# Nanobody design against a Cys-tRNA deacylase

The target was a Cys-tRNA(Pro)/Cys-tRNA(Cys) deacylase from Chloroflexota, possibly a single domain of the full protein. The site comprised helical surfaces, adjoining strands and the loops between them, and the binder was a 120-residue nanobody (VHH). All structures and binding effects here came from prediction, so they are presumably reasonable estimates, but none was measured.

Target sequence: MPPSKPPAVRLLEARKVPHRLIRFDPAIRSAVDVAREAGVEPARVLKTLVLEPEPPQRKPVLLMVPATIEVDLKQLAAVLGLKRLRMARHADAERMTGLEVGGISALALAGKGFPALVDAAALRHATVFVSAGVRGADIELAPADLVAVTGARAVDLRPGTSAE

Starting nanobody: QVQLQESGGGLVQAGGSLRLSCAASGSIFSIDAMGWYRQAPGKQRELVAAIFGTGETNYANSVKGRFTISRDNAANTVYLQMNSLKPEDTAVYYCNVIARTSIYGSKAYWGQGTQVTVSS

The two are predicted to dock like this:
Amino acid sequence: MPPSKPPAVRLLEARKVPHRLIRFDPAIRSAVDVAREAGVEPARVLKTLVLEPEPPQRKPVLLMVPATIEVDLKQLAAVLGLKRLRMARHADAERMTGLEVGGISALALAGKGFPALVDAAALRHATVFVSAGVRGADIELAPADLVAVTGARAVDLRPGTSAE
Amino acid sequence: QVQLQESGGGLVQAGGSLRLSCAASGSIFSIDAMGWYRQAPGKQRELVAAIFGTGETNYANSVKGRFTISRDNAANTVYLQMNSLKPEDTAVYYCNVIARTSIYGSKAYWGQGTQVTVSS
């Protein structure tokens, strides 16, 4: 029996969005190893962080960012006009999204009311890779299509960037 | 409530040039990106070129050195100068604009498409 189709793939097919599904060993945790299996630069492989704003909101905020960068959450909170942002604990992230850590996906959560952000640097690539919503599967697609499906706001995450 | 007006397509011989334009109008807070995609019969839509709010650009490998994207910020208009056209550039070209609509969200707006046909 072939593996079941990830929910993100079903969504993209229904919306006729060009994409490519890649599969890899679910135990692979390194963005560098994922990039190596895909034969692409690590900057094109995005991780999805689950962020909890203060004051609390109904849904956490999803941030898509290259796996190779660290995010200054104080700077990001200022850009968004929020008092504070913190990384959700793994168990909370899984509870709030219904997805396993390592497989959390803004694509899989599209239409479920999660606010989404994407590092503006990601928009400069012809395609990027994001989780398909399960461990061991990524989706390659154009950043414009990623924004169209998720509604993600592009944010400038360069160090020292002030809110505009 | 963003509307896109595309123009500039048509029929041209190989080696020729065309310039596409796309003007965005309506209620726009900010534009994250503007660009062009194309779709040939029987193929998936592909990125051709994009220009970002900061002025940075990106091109598909197949068009680098031949196509130039630019924008007029005052007119919210993006242009694609297409030089040294080849028959394989034949496609419907779609303008794409990513515009911010809320603190957390942007929307992608698409033009209706303009045909570019390059004869050999």
């Amino acid at each position: 029996m072939p593996p079941s189709k990830p929910p993100a793939v079903r969504l993209l097919e229904a919306r006729k969005v060009p994409h490519r599904l890649i599969r890899f060993d679910p135990a692979i945790r390194s963005a560098v190893d994922v990039a190596r299996e895909a034969g692409v630069e690590p900057a094109r492989v995005l991780k999805t962080l689950v962020l909890e704003p203060e004051p609390p909101q109904r849904k956490p905020v999803l941030l898509m960012v290259p796996a190779t960068i660290e995010v200054d959450l104080k700077q990001l909170a200022a850009v968004l006009g929020l008092k504070r942002l913190r990384m959700a604990r793994h168990a909370d992230a899984e509870r709030m999204t219904g997805l396993e850590v390592g497989g959390i996906s803004a694509l899989a959560l599209a239409g479920k009311g999660f606010p989404a952000l994407v590092d503006a640097a990601a928009l400069r690539h012809a395609t990027v890779f994001v989780s398909a919503g399960v461990r061991g599967a990524d989706i390659e697609l154009a950043p414009a299509d990623l924004v169209a499906v998720t509604g993600a706001r592009a944010v400038d995450l360069r160090p020292g960037t002030s809110a505009e | 409530q963003v509307q896109l007006q595309e123009s500039g397509g048509g029929l041209v011989q190989a080696g020729g040039s065309l310039r596409l334009s796309c003007a965005a109008s309506g209620s726009i807070f900010s534009i994250d990106a503007m660009g062009w995609y194309r779709q040939a019969p029987g193929k998936q839509r592909e990125l051709v070129a994009a220009i970002f709010g900061t002025g940075e650009t990106n091109y598909a490998n197949s068009v680098k050195g031949r196509f130039t994207i630019s924008r007029d910020n005052a007119a919210n208009t993006v242009y694609l100068q297409m030089n040294s056209l080849k028959p394989e550039d034949t496609a419907v070209y779609y303008c794409n604009v990513i515009a911010r609509t809320s603190i957390y969200g942007s929307k992608a707006y698409w033009g209706q498409g303009t045909q570019v046909t390059v004869s050999s």

Numbering runs sequentially along each chain and follows no antibody scheme. In the starting model, the nanobody's CDR2 lay against target Leu123 and Arg124, while CDR3 reached from target Ala144 past Arg153 to Leu80. Each candidate carried one or more replacements in the parent sequence, meaning the best design up to that point.

## The CDR3 tip and the CDR2 face

I103K, in CDR3, was annotated as strongly affinity-reducing in the prediction and was dropped. Binder Ile103 had packed against target Leu80 and made a backbone hydrogen bond to Arg153, whereas the lysine variant could not be placed reliably. A positive charge plausibly suited neither the leucine nor the arginine.

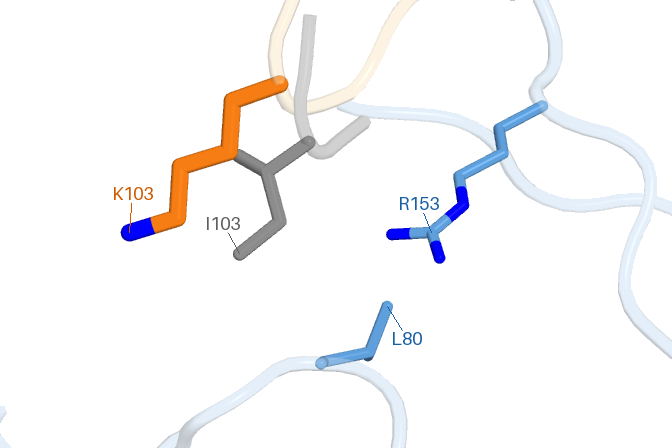
I103K near target Leu80 and Arg153, with the old side chain in gray, the new one in orange and target residues in blue. These views use one predicted model apiece and draw its polar contacts as dashes; the text goes by what most predictions agree on, which may be fewer bonds.

Carrying F52V in CDR2, the modelled complex appeared far more stable, and this became the parent sequence. Valine touched target Leu123 and Arg124 as phenylalanine had, but the pose shifted. Binder Asp32 gained a hydrogen bond to the backbone of target Ala154, while binder Ala33 and Ala50 settled against Leu123 and Arg124, respectively. The smaller side chain presumably allowed closer seating, outweighing the loss of salt bridges from binder Arg45 and Glu56 and of a hydrogen bond from Asn58.

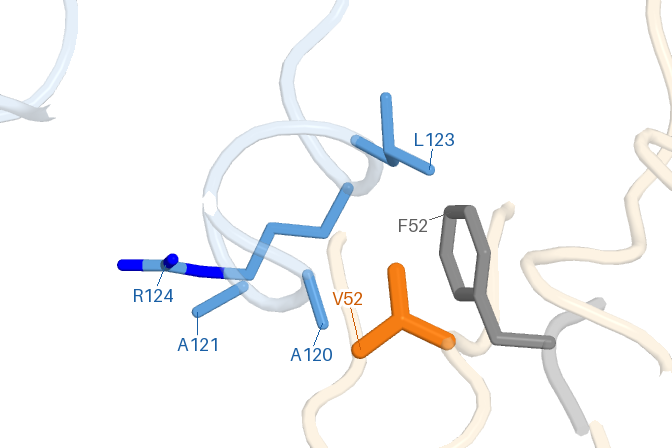
F52V beside target Ala120, Ala121, Leu123 and Arg124.

Relative to this parent, T54N was predicted to bind worse and was discarded. Binder Thr54 had rested on target Asp156 and Arg158, but asparagine kept only Arg158, suggesting that the branched threonine fitted better. Salt bridges returned between binder Arg45 and target Asp145 and between binder Glu56 and target Arg124, evidently without compensating.

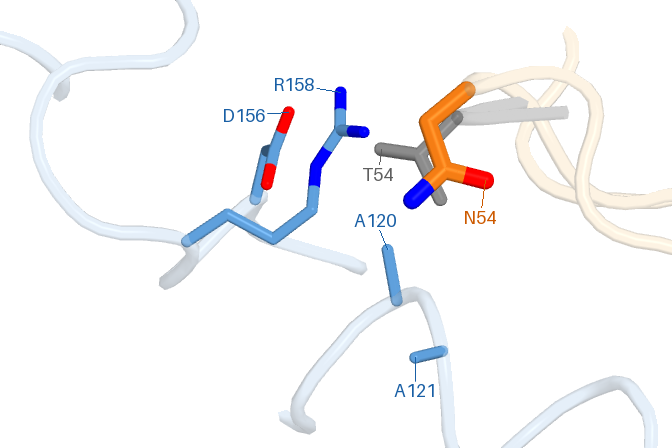
T54N with target Ala120, Ala121, Asp156 and Arg158.

With T54D and R100Y together, predicted binding weakened sharply, and neither was kept. No dependable pose emerged. Aspartate at binder position 54 might have repelled target Asp156, and tyrosine removed the binder arginine that had packed against target Arg153 despite their like charges. Their effects could not be separated.

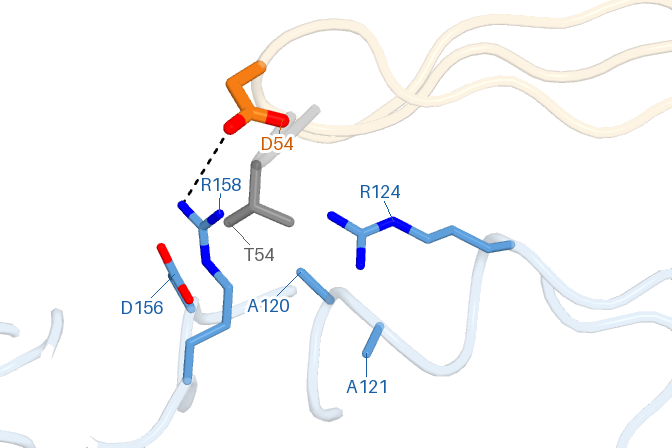
T54D near target Arg124, Asp156 and Arg158.

The computed annotation for E56D was affinity-neutral, so the parent stood. Binder Glu56 had leaned on target Arg124, while the shorter aspartate only grazed Ala121 and Arg124. That CDR2 contact apparently contributed little.

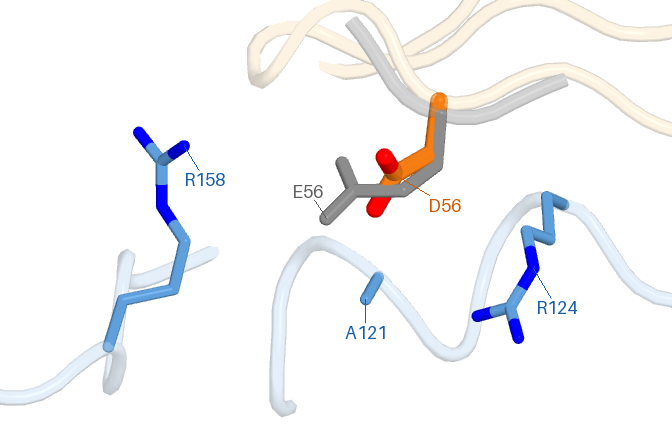
E56D with target Ala121, Arg124 and Arg158.

## CDR3 along the hydrophobic patch and the Arg153 strand

Carrying Y104W, the complex appeared more stable in the model, and the replacement joined F52V in the parent sequence. In the parent's pose, binder Tyr104 had merely brushed target Gly151. Tryptophan instead lay against target Val61, Leu80, Pro115 and Leu117, a nonpolar patch that its broad ring was probably better able to cover.

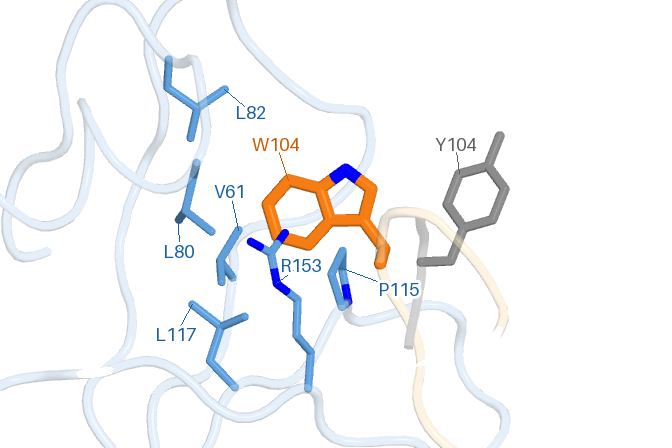
Y104W among target Val61, Leu80, Leu82, Pro115, Leu117 and Arg153.

The candidate combining I98F and R100Y was predicted to bind far worse than the parent and was set aside. Binder Ile98 had fitted against target Leu123, Ala144 and Val147, and Arg100 against Arg153, but the variant had no convincing placement. The aromatic rings may have crowded the interface. R100Y had now appeared in two poor candidates, though never alone, so its role remained uncertain.

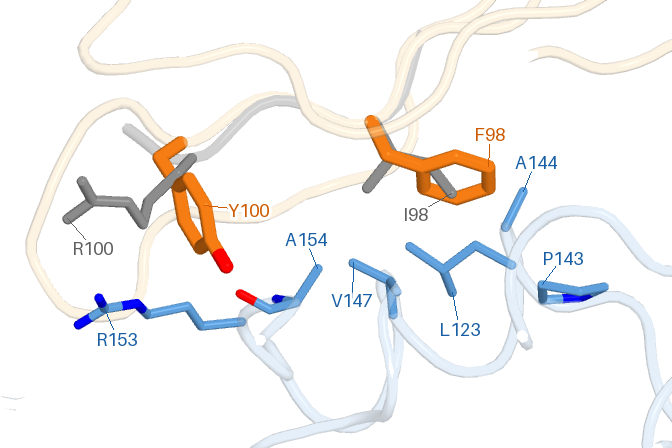
I98F and R100Y laid onto the earlier design's pose, near target Leu123, Ala144, Val147 and Arg153.

With S106H, modelled binding fell steeply, and serine was retained. Binder Ser106 had formed a backbone-to-backbone hydrogen bond with target Gly151, whereas histidine left the pose unresolved. Where the main chains ran this close, there was probably little room for a ring.

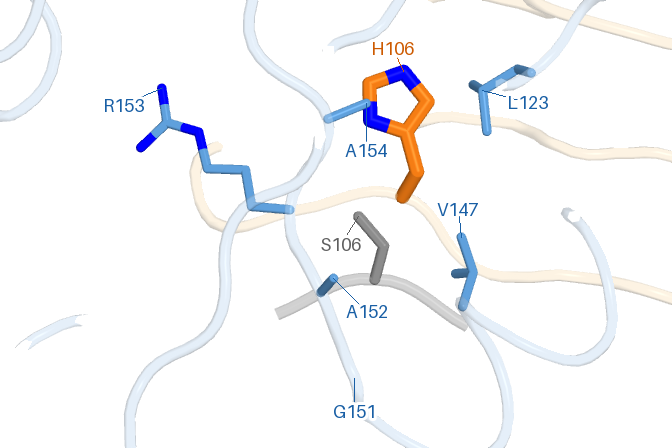
S106H beside target Val147, Gly151, Ala152, Arg153 and Ala154.

G105R and A108V together were annotated as affinity-enhancing in the prediction, and both entered the parent sequence. Binder Ala108 had touched target Ala144, and valine extended that contact along the helix to Val147 and Ala148. Binder Arg105 only skimmed target Thr150, Gly151 and Arg153, much as glycine had skimmed Gly151, and binder Ile98 lost contact with Leu123. Fuller nonpolar packing by valine was a plausible explanation, but neither replacement was tested alone.

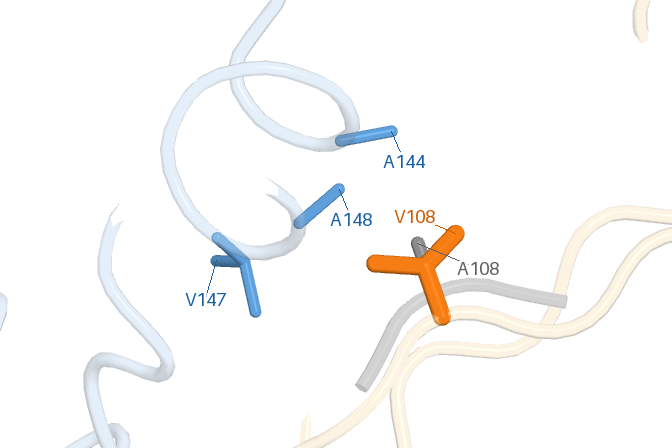
A108V against target Ala144, Val147 and Ala148.

Carrying S106E, the predicted complex looked far less stable, and the candidate was rejected. Glutamate kept serine's backbone bond to target Gly151, added packing on Val147, Ala152 and Arg153, and hydrogen-bonded to the Ala154 backbone. However, binder Asp32 lost its own bond to Ala154, and binder Trp104 lost target Val61 and Leu82. The longer side chain seemed to gain its contacts at the expense of more valuable ones.

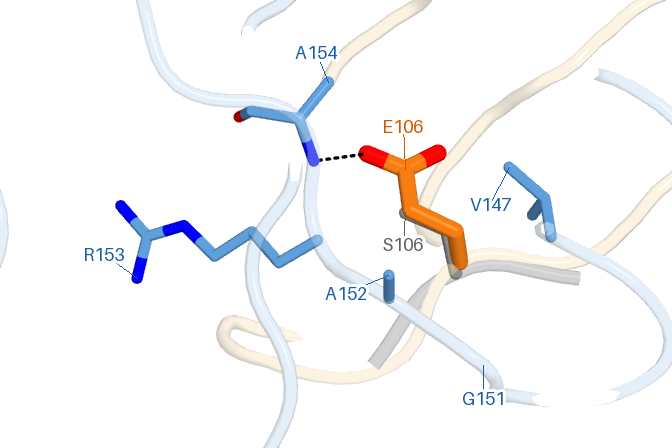
S106E with target Val147, Gly151, Ala152, Arg153 and Ala154.

Relative to the parent, R105Y was expected to bind about the same and was not adopted. Tyrosine packed against target Pro115 and Gly151, where arginine had made only glancing contacts. Similar results from such different side chains suggested a tolerant position.

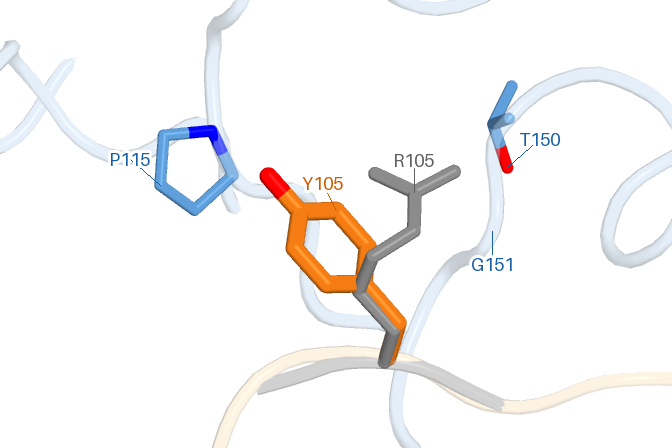
R105Y near target Pro115, Thr150 and Gly151.

## CDR2 at the Arg124 helix and CDR3 at the Gly151 loop

With the reversion V52F, predicted binding weakened greatly, so valine stayed. Binder Val52 had contacted target Ala120, Leu123 and Arg124, and phenylalanine lost Ala120. Also lost were the bond from binder Asp32 to target Ala154 and the packing of binder Ala33 on Leu123 and Leu47 on Ala126. Although binder Glu56 regained its salt bridge to Arg124, the ring apparently prevented close seating.

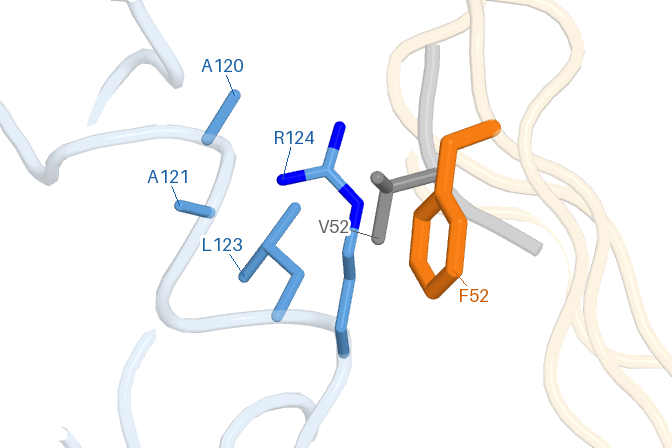
V52F beside target Ala120, Ala121, Leu123 and Arg124.

The computed annotation for V52F with R105G was strongly affinity-reducing, and the parent was unchanged. Phenylalanine kept only target Leu123, and binder Asp32, Ala33 and Ala50 lost interactions despite new framework contacts elsewhere. Glycine, like arginine, hardly reached the target. Since V52F alone had also caused a large predicted loss, it could have accounted for this result.

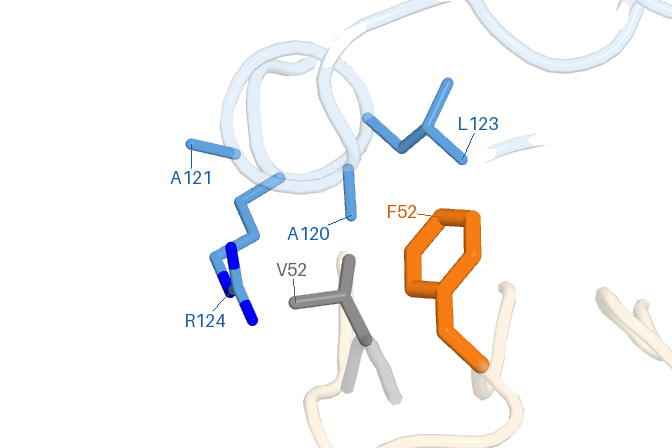
V52F, from the candidate also carrying R105G, with target Ala120, Ala121, Leu123 and Arg124.

Carrying N58H and W104I, the modelled complex appeared less stable, and the pair was dropped. Histidine still packed on target Arg124 but lacked the hydrogen bond that binder Asn58 had made to its backbone, and binder Ala50 lost contact there too. Isoleucine gave up tryptophan's whole hydrophobic patch and only grazed target Ala116, Gly151 and Arg153. Either replacement could have been responsible.

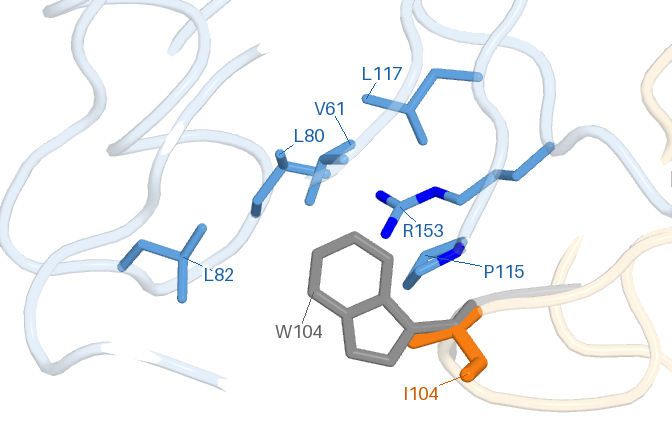
W104I with target Val61, Leu80, Leu82, Pro115, Leu117 and Arg153.

Relative to the parent, V52F with S106L was predicted to bind far worse and was not kept. The pose shifted, leaving phenylalanine against target Leu123, Pro143 and Ala144, while binder Asp32 came away from Ala154. Leucine touched target Gly151 without serine's backbone bond. Bulk at both positions may have contributed, but V52F obscured the leucine's own effect.

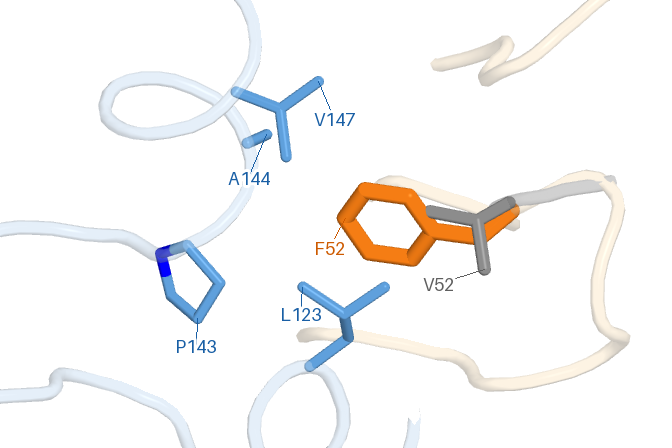
V52F, with the old binder laid onto the new pose, near target Leu123, Pro143, Ala144 and Val147.

With T57I, predicted binding held steady, and the parent kept threonine. Both side chains lay at the fringe of target Arg124, and a new contact between binder Glu56 and target Ala121 made no evident difference.

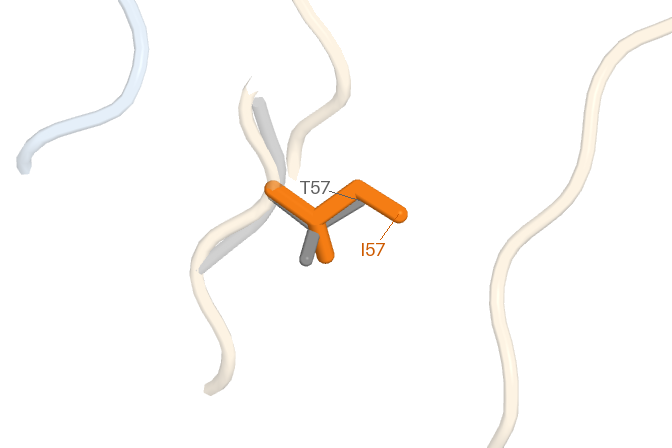
T57I in CDR2, with no target residue close enough to be drawn.

S106A was annotated as affinity-neutral in the prediction and was not carried forward. Alanine preserved serine's backbone bond to target Gly151. This suggested that the position needed a small side chain and that the hydroxyl was dispensable.

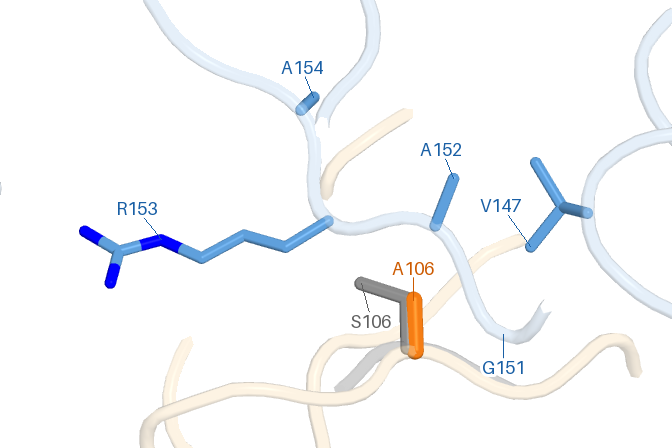
S106A beside target Val147, Gly151, Ala152, Arg153 and Ala154.

## The complete interface

The best design carried F52V, Y104W, G105R and A108V. It was predicted to bind far better than the starting nanobody, with a confidently modelled interface.

Final sequence: QVQLQESGGGLVQAGGSLRLSCAASGSIFSIDAMGWYRQAPGKQRELVAAIVGTGETNYANSVKGRFTISRDNAANTVYLQMNSLKPEDTAVYYCNVIARTSIWRSKVYWGQGTQVTVSS

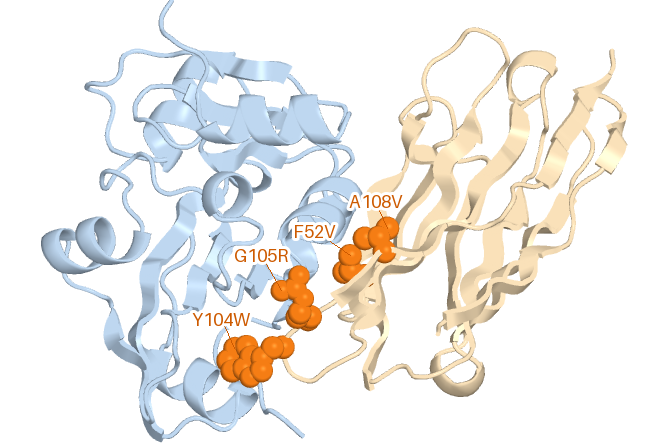
The whole final complex, with the target in pale blue, the binder in pale orange and side chains that differ from the start as orange spheres.

The predictions favored close seating against the target's Ala120–Arg124 helix. Valine at binder position 52 supported this, accompanied by packing from binder Ala33 and Ala50 and a hydrogen bond from Asp32 to target Ala154. Threonine was preferred to asparagine at binder position 54, and Asn58 bonded to the backbone of target Arg124.

In CDR3, the models favored tryptophan at position 104, covering target Val61, Leu80, Leu82, Pro115 and Leu117. They also favored serine or alanine at 106, with its backbone bonded to target Gly151. Binder Ile98 and Val108 supplied aliphatic packing on the helix bearing Ala144 and Val147, and Ile103 bonded through its backbone to target Arg153. Binder positions 56, 57 and 105 tolerated the single replacements tried.

The predictions argued against phenylalanine at binder position 52, lysine at 103, and histidine or glutamate at 106. They also disfavored both pairs containing R100Y, although Arg100 sat beside a like charge. Added contacts and restored salt bridges did not make up for disturbing the fit at the target's helices, strand and hydrophobic patch.